# Designing a minibinder for a DUF4242 protein

The target is a DUF4242 domain-containing protein from Alphaproteobacteria bacterium TMED194. The site spans strand residues including T7, T9, L79 and M81, loops bearing H11, D51 and F52, and a helical stretch rich in acidic residues.

Target sequence: MKHFICTHTFHSEDTKKAYFEDNKDITSKEWFASVEGEKVKCIQHWLGDQDFWFCHWIAESENQIHEKLEAIGADKLFLTMAQEMGVYATSDEPNKKLYS

The 78-residue binder meets this site with its third and fourth helices.

Starting binder: MTVEEAIKNGTEEEVEAKIEELVRGSREREEKYELKYPVMKRLARKMAEANGFASEDEIFLYFLRKFAKRMAYVAAKQ

A model of the two together, with the target as the first chain:
């Protein structure tokens, strides 16, 4: 499984409004479940004050991220640019070799 | 120029020409390109404004190369 940082921006103000209306009552558990599949999942979602945001995905391939988002209709609402990250590190794994 | 060559080494014009070739004849792929082209350009501008070490043109070219790779995959799957 590979790690990706995905950058997202809404196609328009209309798709942004539709997205938040559709998801106004969604919980974190429900949101992450909606993007999980056998070989793809989103594990972190970061929304800031910029006109774009980021998510951390784990997937077998970049195309599985696009396919999952297409399957749930998200591709019609926002653009996604996935970038594979060769190093993933967390403070919860203090003994993992950081660089290869 | 192949799609692999365009992804690796293509200029903006070369990558755009390859994308147009990959989407030609598919309404679905043409519609995706028409929708996403200006959005990729807007995103590249916004990221360059928020990030002081990368240029808008470099970010946009990276997005075009990613889009070309996706369209090649979709075309090959169909």

All structures and outcomes here are computed predictions, unverified by experiment. Each round makes replacements in the best design so far and is judged against it.

## L35→Y

Binder L35, in helix 3, rests against target H11. Is the binder predicted to bind better with L35→Y?

No, worse. Tyrosine keeps that contact and hydrogen-bonds to the backbone of target K76, but binder K32 loses its salt bridge to target D75. The larger, more polar side chain may unsettle its neighbors.

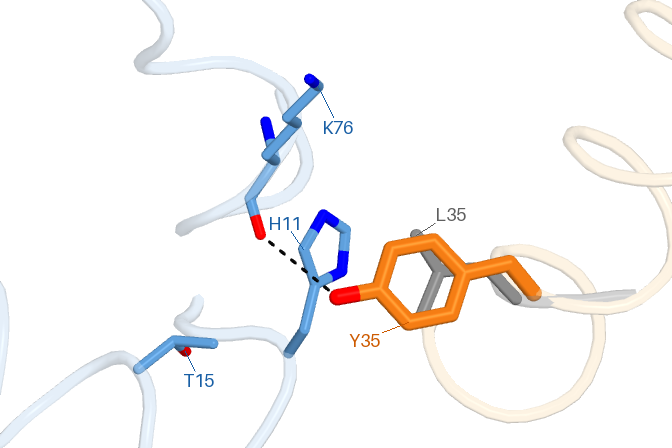
L35→Y near target H11, T15 and K76, with the old side chain gray, the new one orange and target residues blue. Throughout, dashed lines are the polar contacts of just the one model drawn; a bond that most other predictions lack is treated as absent in the text.

## A54→L

Binder A54 lies in a loop, without steady target contact. Should A54→L be expected to enhance affinity, reduce it or be neutral?

It is predicted to enhance affinity, and is kept. Leucine makes no steady contact either, but binder K36 trades packing on target H11 for hydrogen bonds to H11 and the D75 backbone. The benefit is probably indirect.

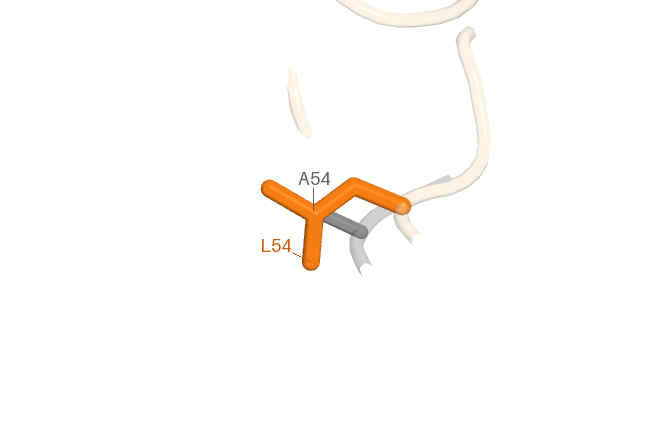
A54→L, with no target residue close enough to draw.

## V39→T, K46→R and Y62→W

In helix 3, binder V39 packs against target H11 and L79, and binder K46 against target F52. Binder Y62, in helix 4, grazes target A82 and Q83. Does the variant with all three replacements lose predicted affinity?

No, it gains, and all three carry forward. T39 adds a hydrogen bond to target H11, R46 adds packing and a salt bridge with target D51, and W62 settles on target Q83. Binder K36 loses its recent hydrogen bonds. This round cannot apportion the credit.

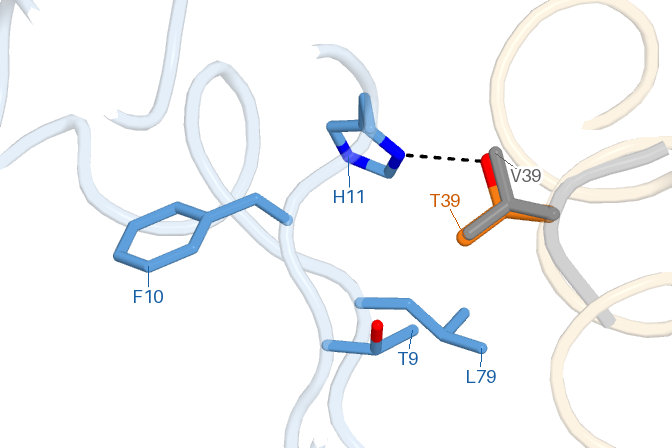
V39→T near target T9, F10, H11 and L79.

## R70→I

Binder R70, in helix 4, hydrogen-bonds to target N63, lies against H66 and forms a salt bridge with E70. Does R70→I improve predicted binding?

No, it is far worse, and the binder cannot be placed with confidence. Isoleucine offers neither charge nor side-chain hydrogen bonds, which this acidic helix probably needs.

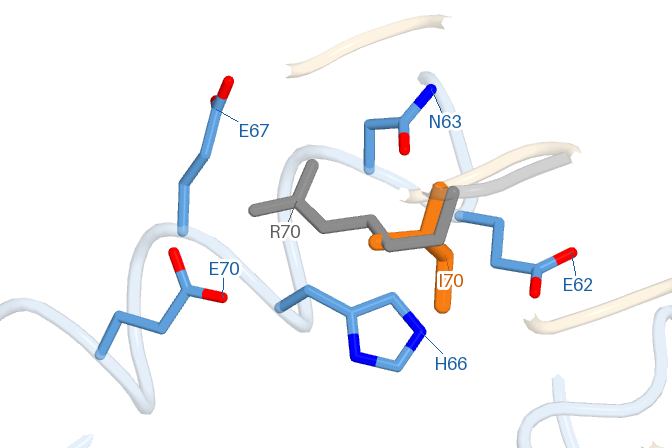
R70→I laid onto the earlier pose, near target E62, N63, H66, E67 and E70.

## E31→R

Binder E31, in helix 3, has no lasting target contact. Is E31→R predicted to be enhancing, reducing or neutral for affinity?

Strongly reducing, with no reliable pose. Contacts do not explain this, though the reversed charge might repel nearby target K76 or disturb the binder itself.

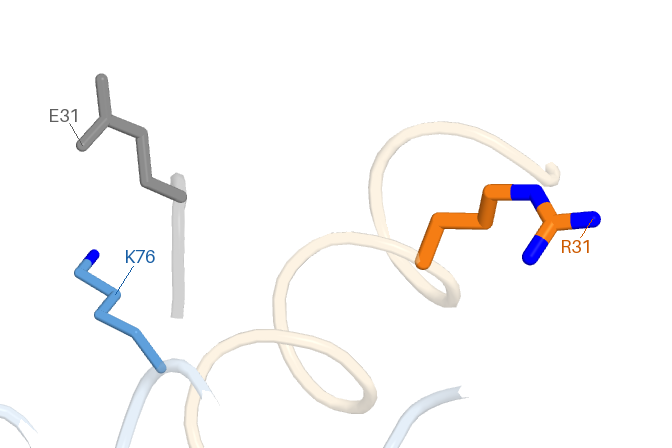
E31→R laid onto the earlier pose, near target K76.

## K36→R, R46→P and A50→E

Along helix 3, binder K36 touches target L79, binder R46 engages target D51 and F52, and binder A50 brushes target Q50 and F52. Do these replacements together cost predicted affinity?

Yes, a great deal, and the pose becomes uncertain. Proline could break the helix, and glutamate could repel target D51, but no single replacement can be blamed.

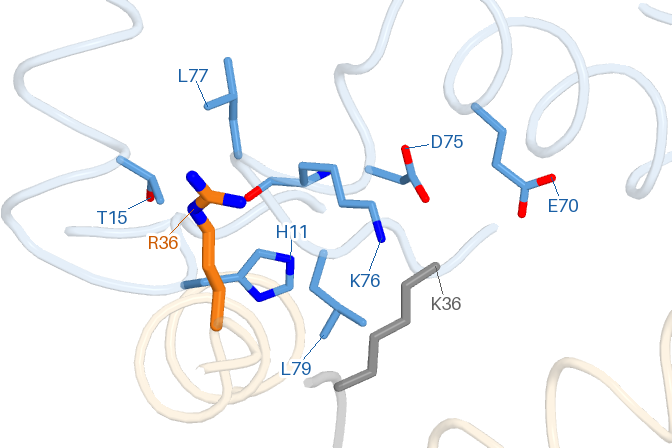
K36→R laid onto the earlier pose, near target H11, T15, E70, D75, K76, L77 and L79.

## L35→E

Binder L35 still leans on target H11. Is binding expected to be better with L35→E?

No, far worse, and no trustworthy pose emerges. Glutamate puts a negative charge near target D75. Since tyrosine also fell short, the position seems to prefer a nonpolar side chain of moderate size.

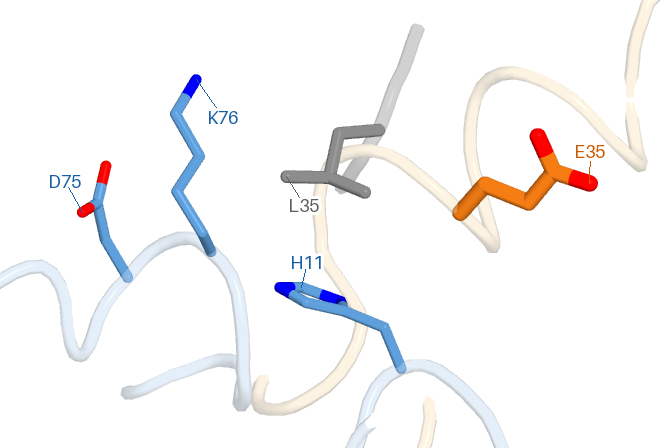
L35→E laid onto the earlier pose, near target H11, D75 and K76.

## I59→L

Binder I59, in helix 4, makes no steady contact with the target. Does I59→L raise predicted affinity, lower it or leave it alone?

It raises it, and is kept. The contacts are unchanged and give no explanation. Leucine generally suits helices better than isoleucine, so it may steady the fold.

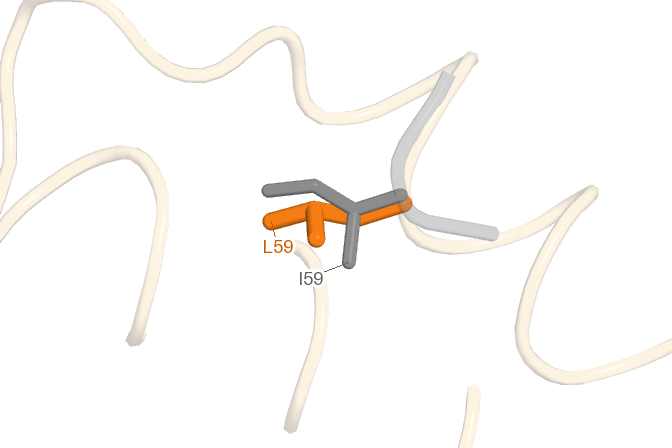
I59→L, with no target residue close enough to draw.

## R46→N

Binder R46 packs against target D51 and F52 and pairs with D51's charge. Does the R46→N variant lose modelled affinity?

Yes, heavily. Asparagine still touches target F52 and hydrogen-bonds to D51, but the salt bridge is gone. A short, neutral side chain seems a poor substitute for a long, positive one.

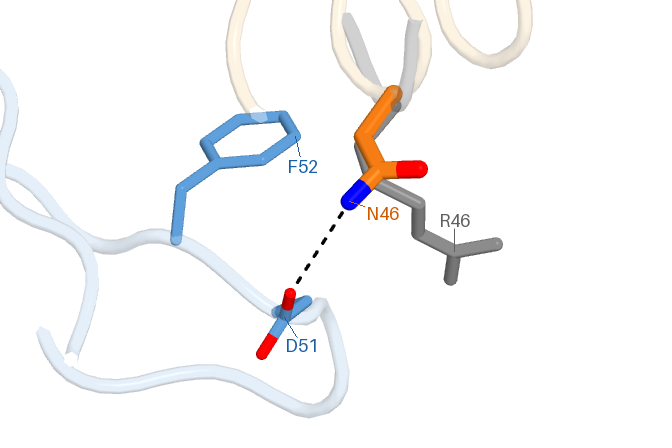
R46→N near target D51 and F52.

## F63→W

Binder F63, in helix 4, sits against target M81. Is the binder predicted to bind better with F63→W?

No, far worse, with no dependable placement. Tryptophan's double ring may be too large for this space.

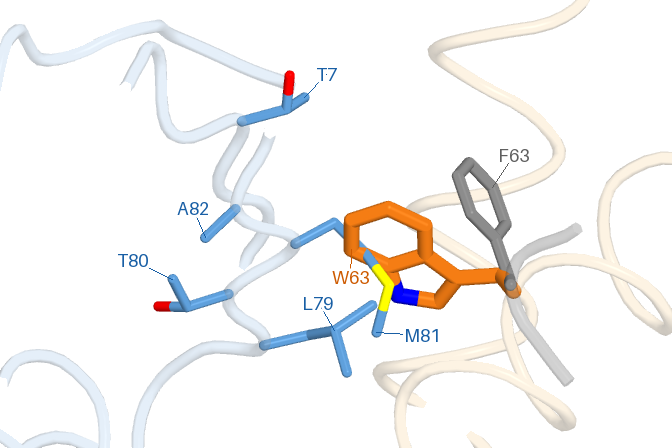
F63→W laid onto the earlier pose, near target T7, L79, T80, M81 and A82.

## F63→Y

Binder F63 again starts against target M81. Is F63→Y expected to enhance affinity, reduce it or be neutral?

Predicted affinity drops sharply. Tyrosine still touches target M81, but binder M40 no longer does, and binder K32 loses its salt bridge to target E70. Both tyrosine and tryptophan add bulk and a polar group, suggesting a snug, nonpolar fit for phenylalanine.

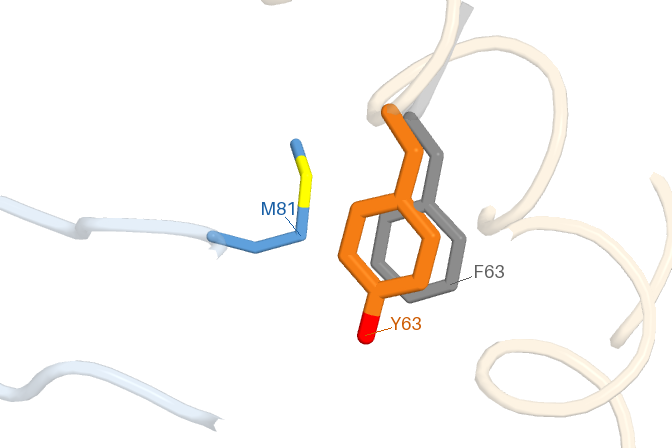
F63→Y near target M81.

## S55→T

Binder S55 is a loop residue without steady target contact. Does S55→T cost predicted affinity?

Yes, a large amount. Threonine has no steady contact either, so the interface offers no explanation. Its extra methyl group might disturb the turn into helix 4.

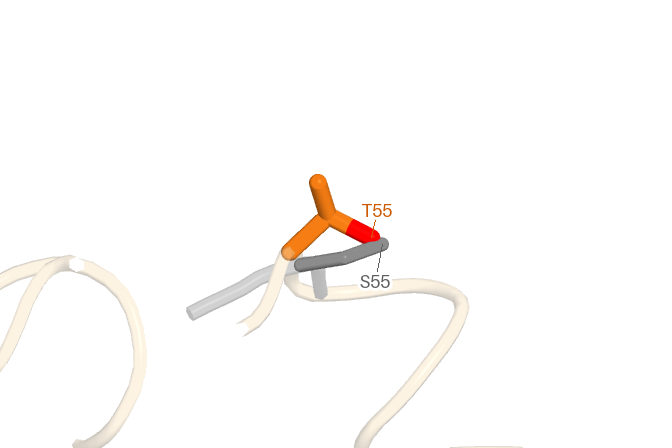
S55→T, with no target residue close enough to draw.

## M47→Y

Binder M47, in helix 3, packs against target F52. Does M47→Y improve modelled binding?

No, it is far worse, and the binder's position becomes unclear. A rigid ring probably cannot fit where flexible methionine does.

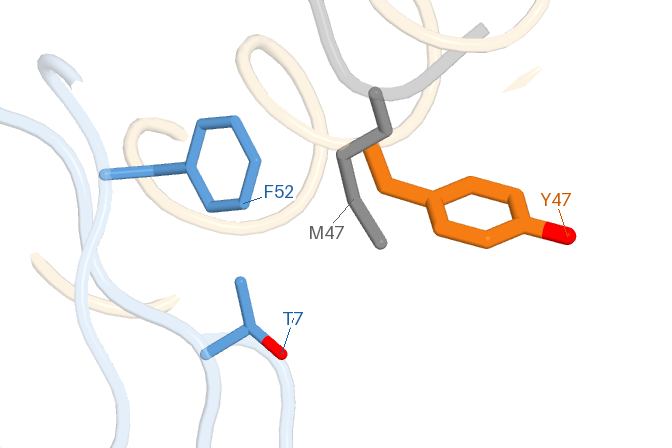
M47→Y laid onto the earlier pose, near target T7 and F52.

## G52→P

Binder G52, in the loop after helix 3, has no lasting target contact. Is G52→P predicted to be enhancing, reducing or neutral for affinity?

Enhancing, so it is kept. Proline also stays off the target, but binder L43 now reaches target L79. A stiffer loop may seat the helix better.

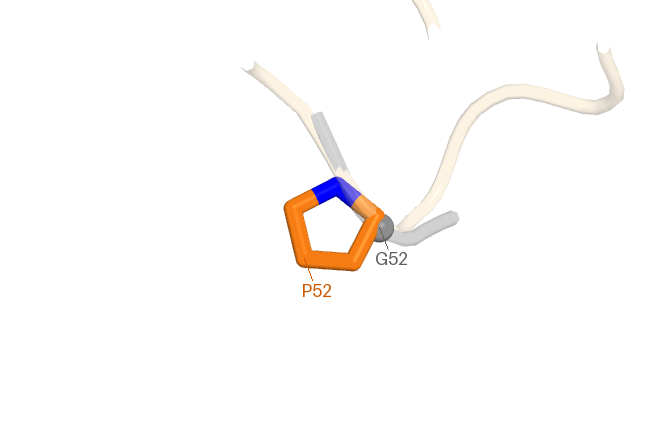
G52→P, with no target residue close enough to draw.

## L43→A

Binder L43, in helix 3, covers target T7, T9, F52 and L79. Does the L43→A variant lose predicted affinity?

Yes. Alanine reaches only target T9. Binder M40 slips off target M81, and binder R46 stops packing on target D51. New contacts from binder T39, R42 and W62, to target T9, D51 and M81 respectively, apparently cannot offset the gap leucine leaves.

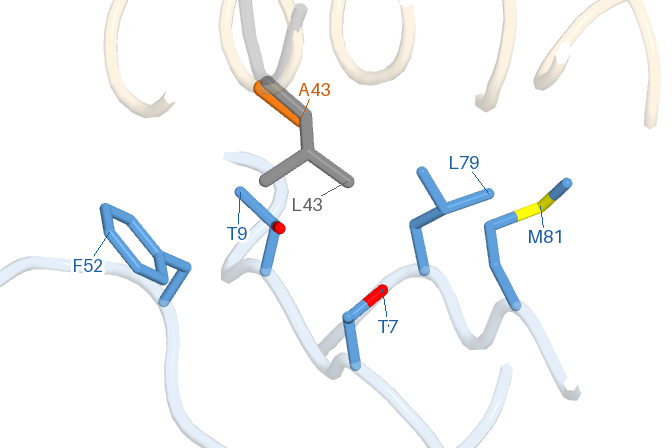
L43→A near target T7, T9, F52, L79 and M81.

## A50→L

Binder A50, late in helix 3, touches target F52. Is binding expected to be better with A50→L?

No, about the same, so alanine stays. Leucine adds packing on target Q50, but binder L43 leaves target L79 and binder R46 leaves target F52. The gain and losses may cancel.

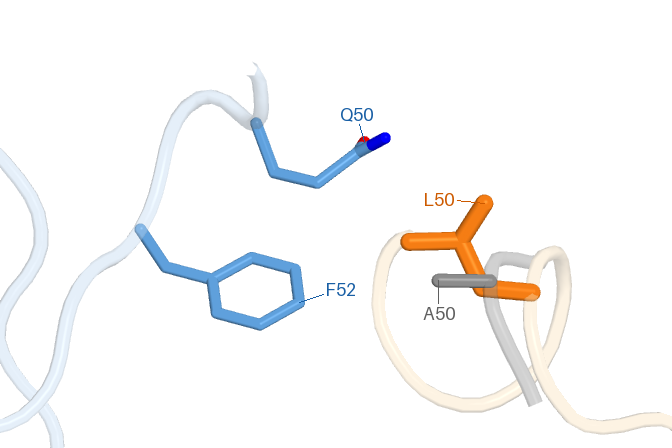
A50→L near target Q50 and F52.

## R46→K

Binder R46 lies against target D51 and F52, with a salt bridge to D51. Does R46→K raise predicted affinity, lower it or leave it alone?

It is roughly neutral, and arginine stays. Lysine keeps only the contact with target F52, so the salt bridge looks dispensable. Given asparagine's result, length or positive charge probably matters more. This also suggests the earlier three-part gain owed more to T39, W62 or both.

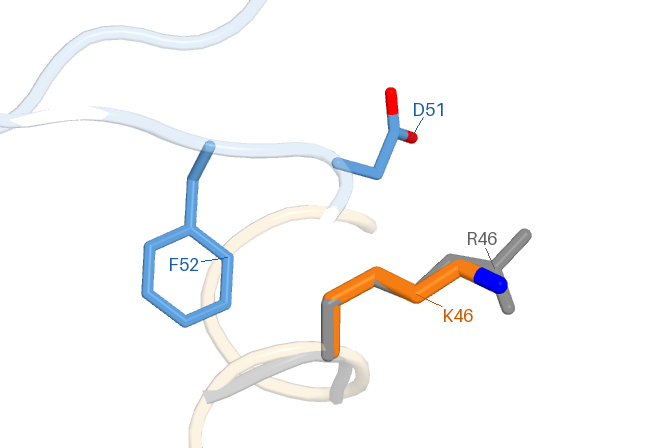
R46→K near target D51 and F52.

## The best design and what the target wants

The best design carries V39→T, K46→R, G52→P, A54→L, I59→L and Y62→W. It is predicted to bind far better than the start, with a confidently modelled interface.

Final binder: MTVEEAIKNGTEEEVEAKIEELVRGSREREEKYELKYPTMKRLARRMAEANPFLSEDELFLWFLRKFAKRMAYVAAKQ

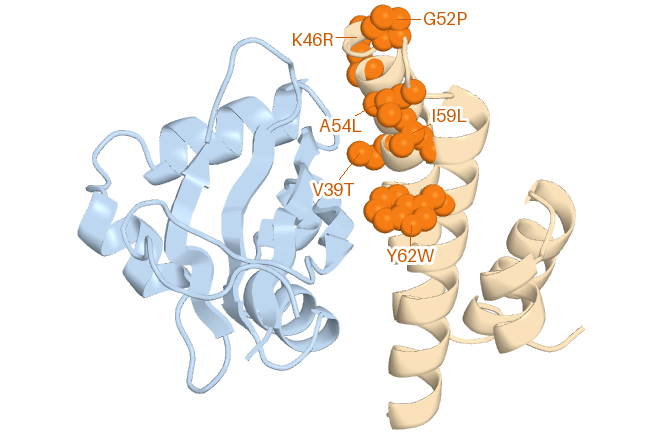
The final complex, with the target pale blue, the binder pale orange and changed side chains as orange spheres.

The predictions favor a closely fitted nonpolar center: binder L43 over the target's strands, M47 against target F52, F63 against target M81 and L35 against target H11. Binder T39 and W62 suit target H11 and Q83, though neither was tested alone.

Around that center, they favor long, positive side chains, notably binder R70 facing target E70 and arginine or lysine at binder position 46. Binder K32, K36, K66 and K77 also form salt bridges, but their individual value is untested.

Away from direct contact, the predictions favor binder P52, L54 and L59, and keeping E31 and S55. They argue against larger rings at binder positions 35, 47 and 63, a negative charge at 35, shrinking 43, and short, neutral side chains at 46 or 70.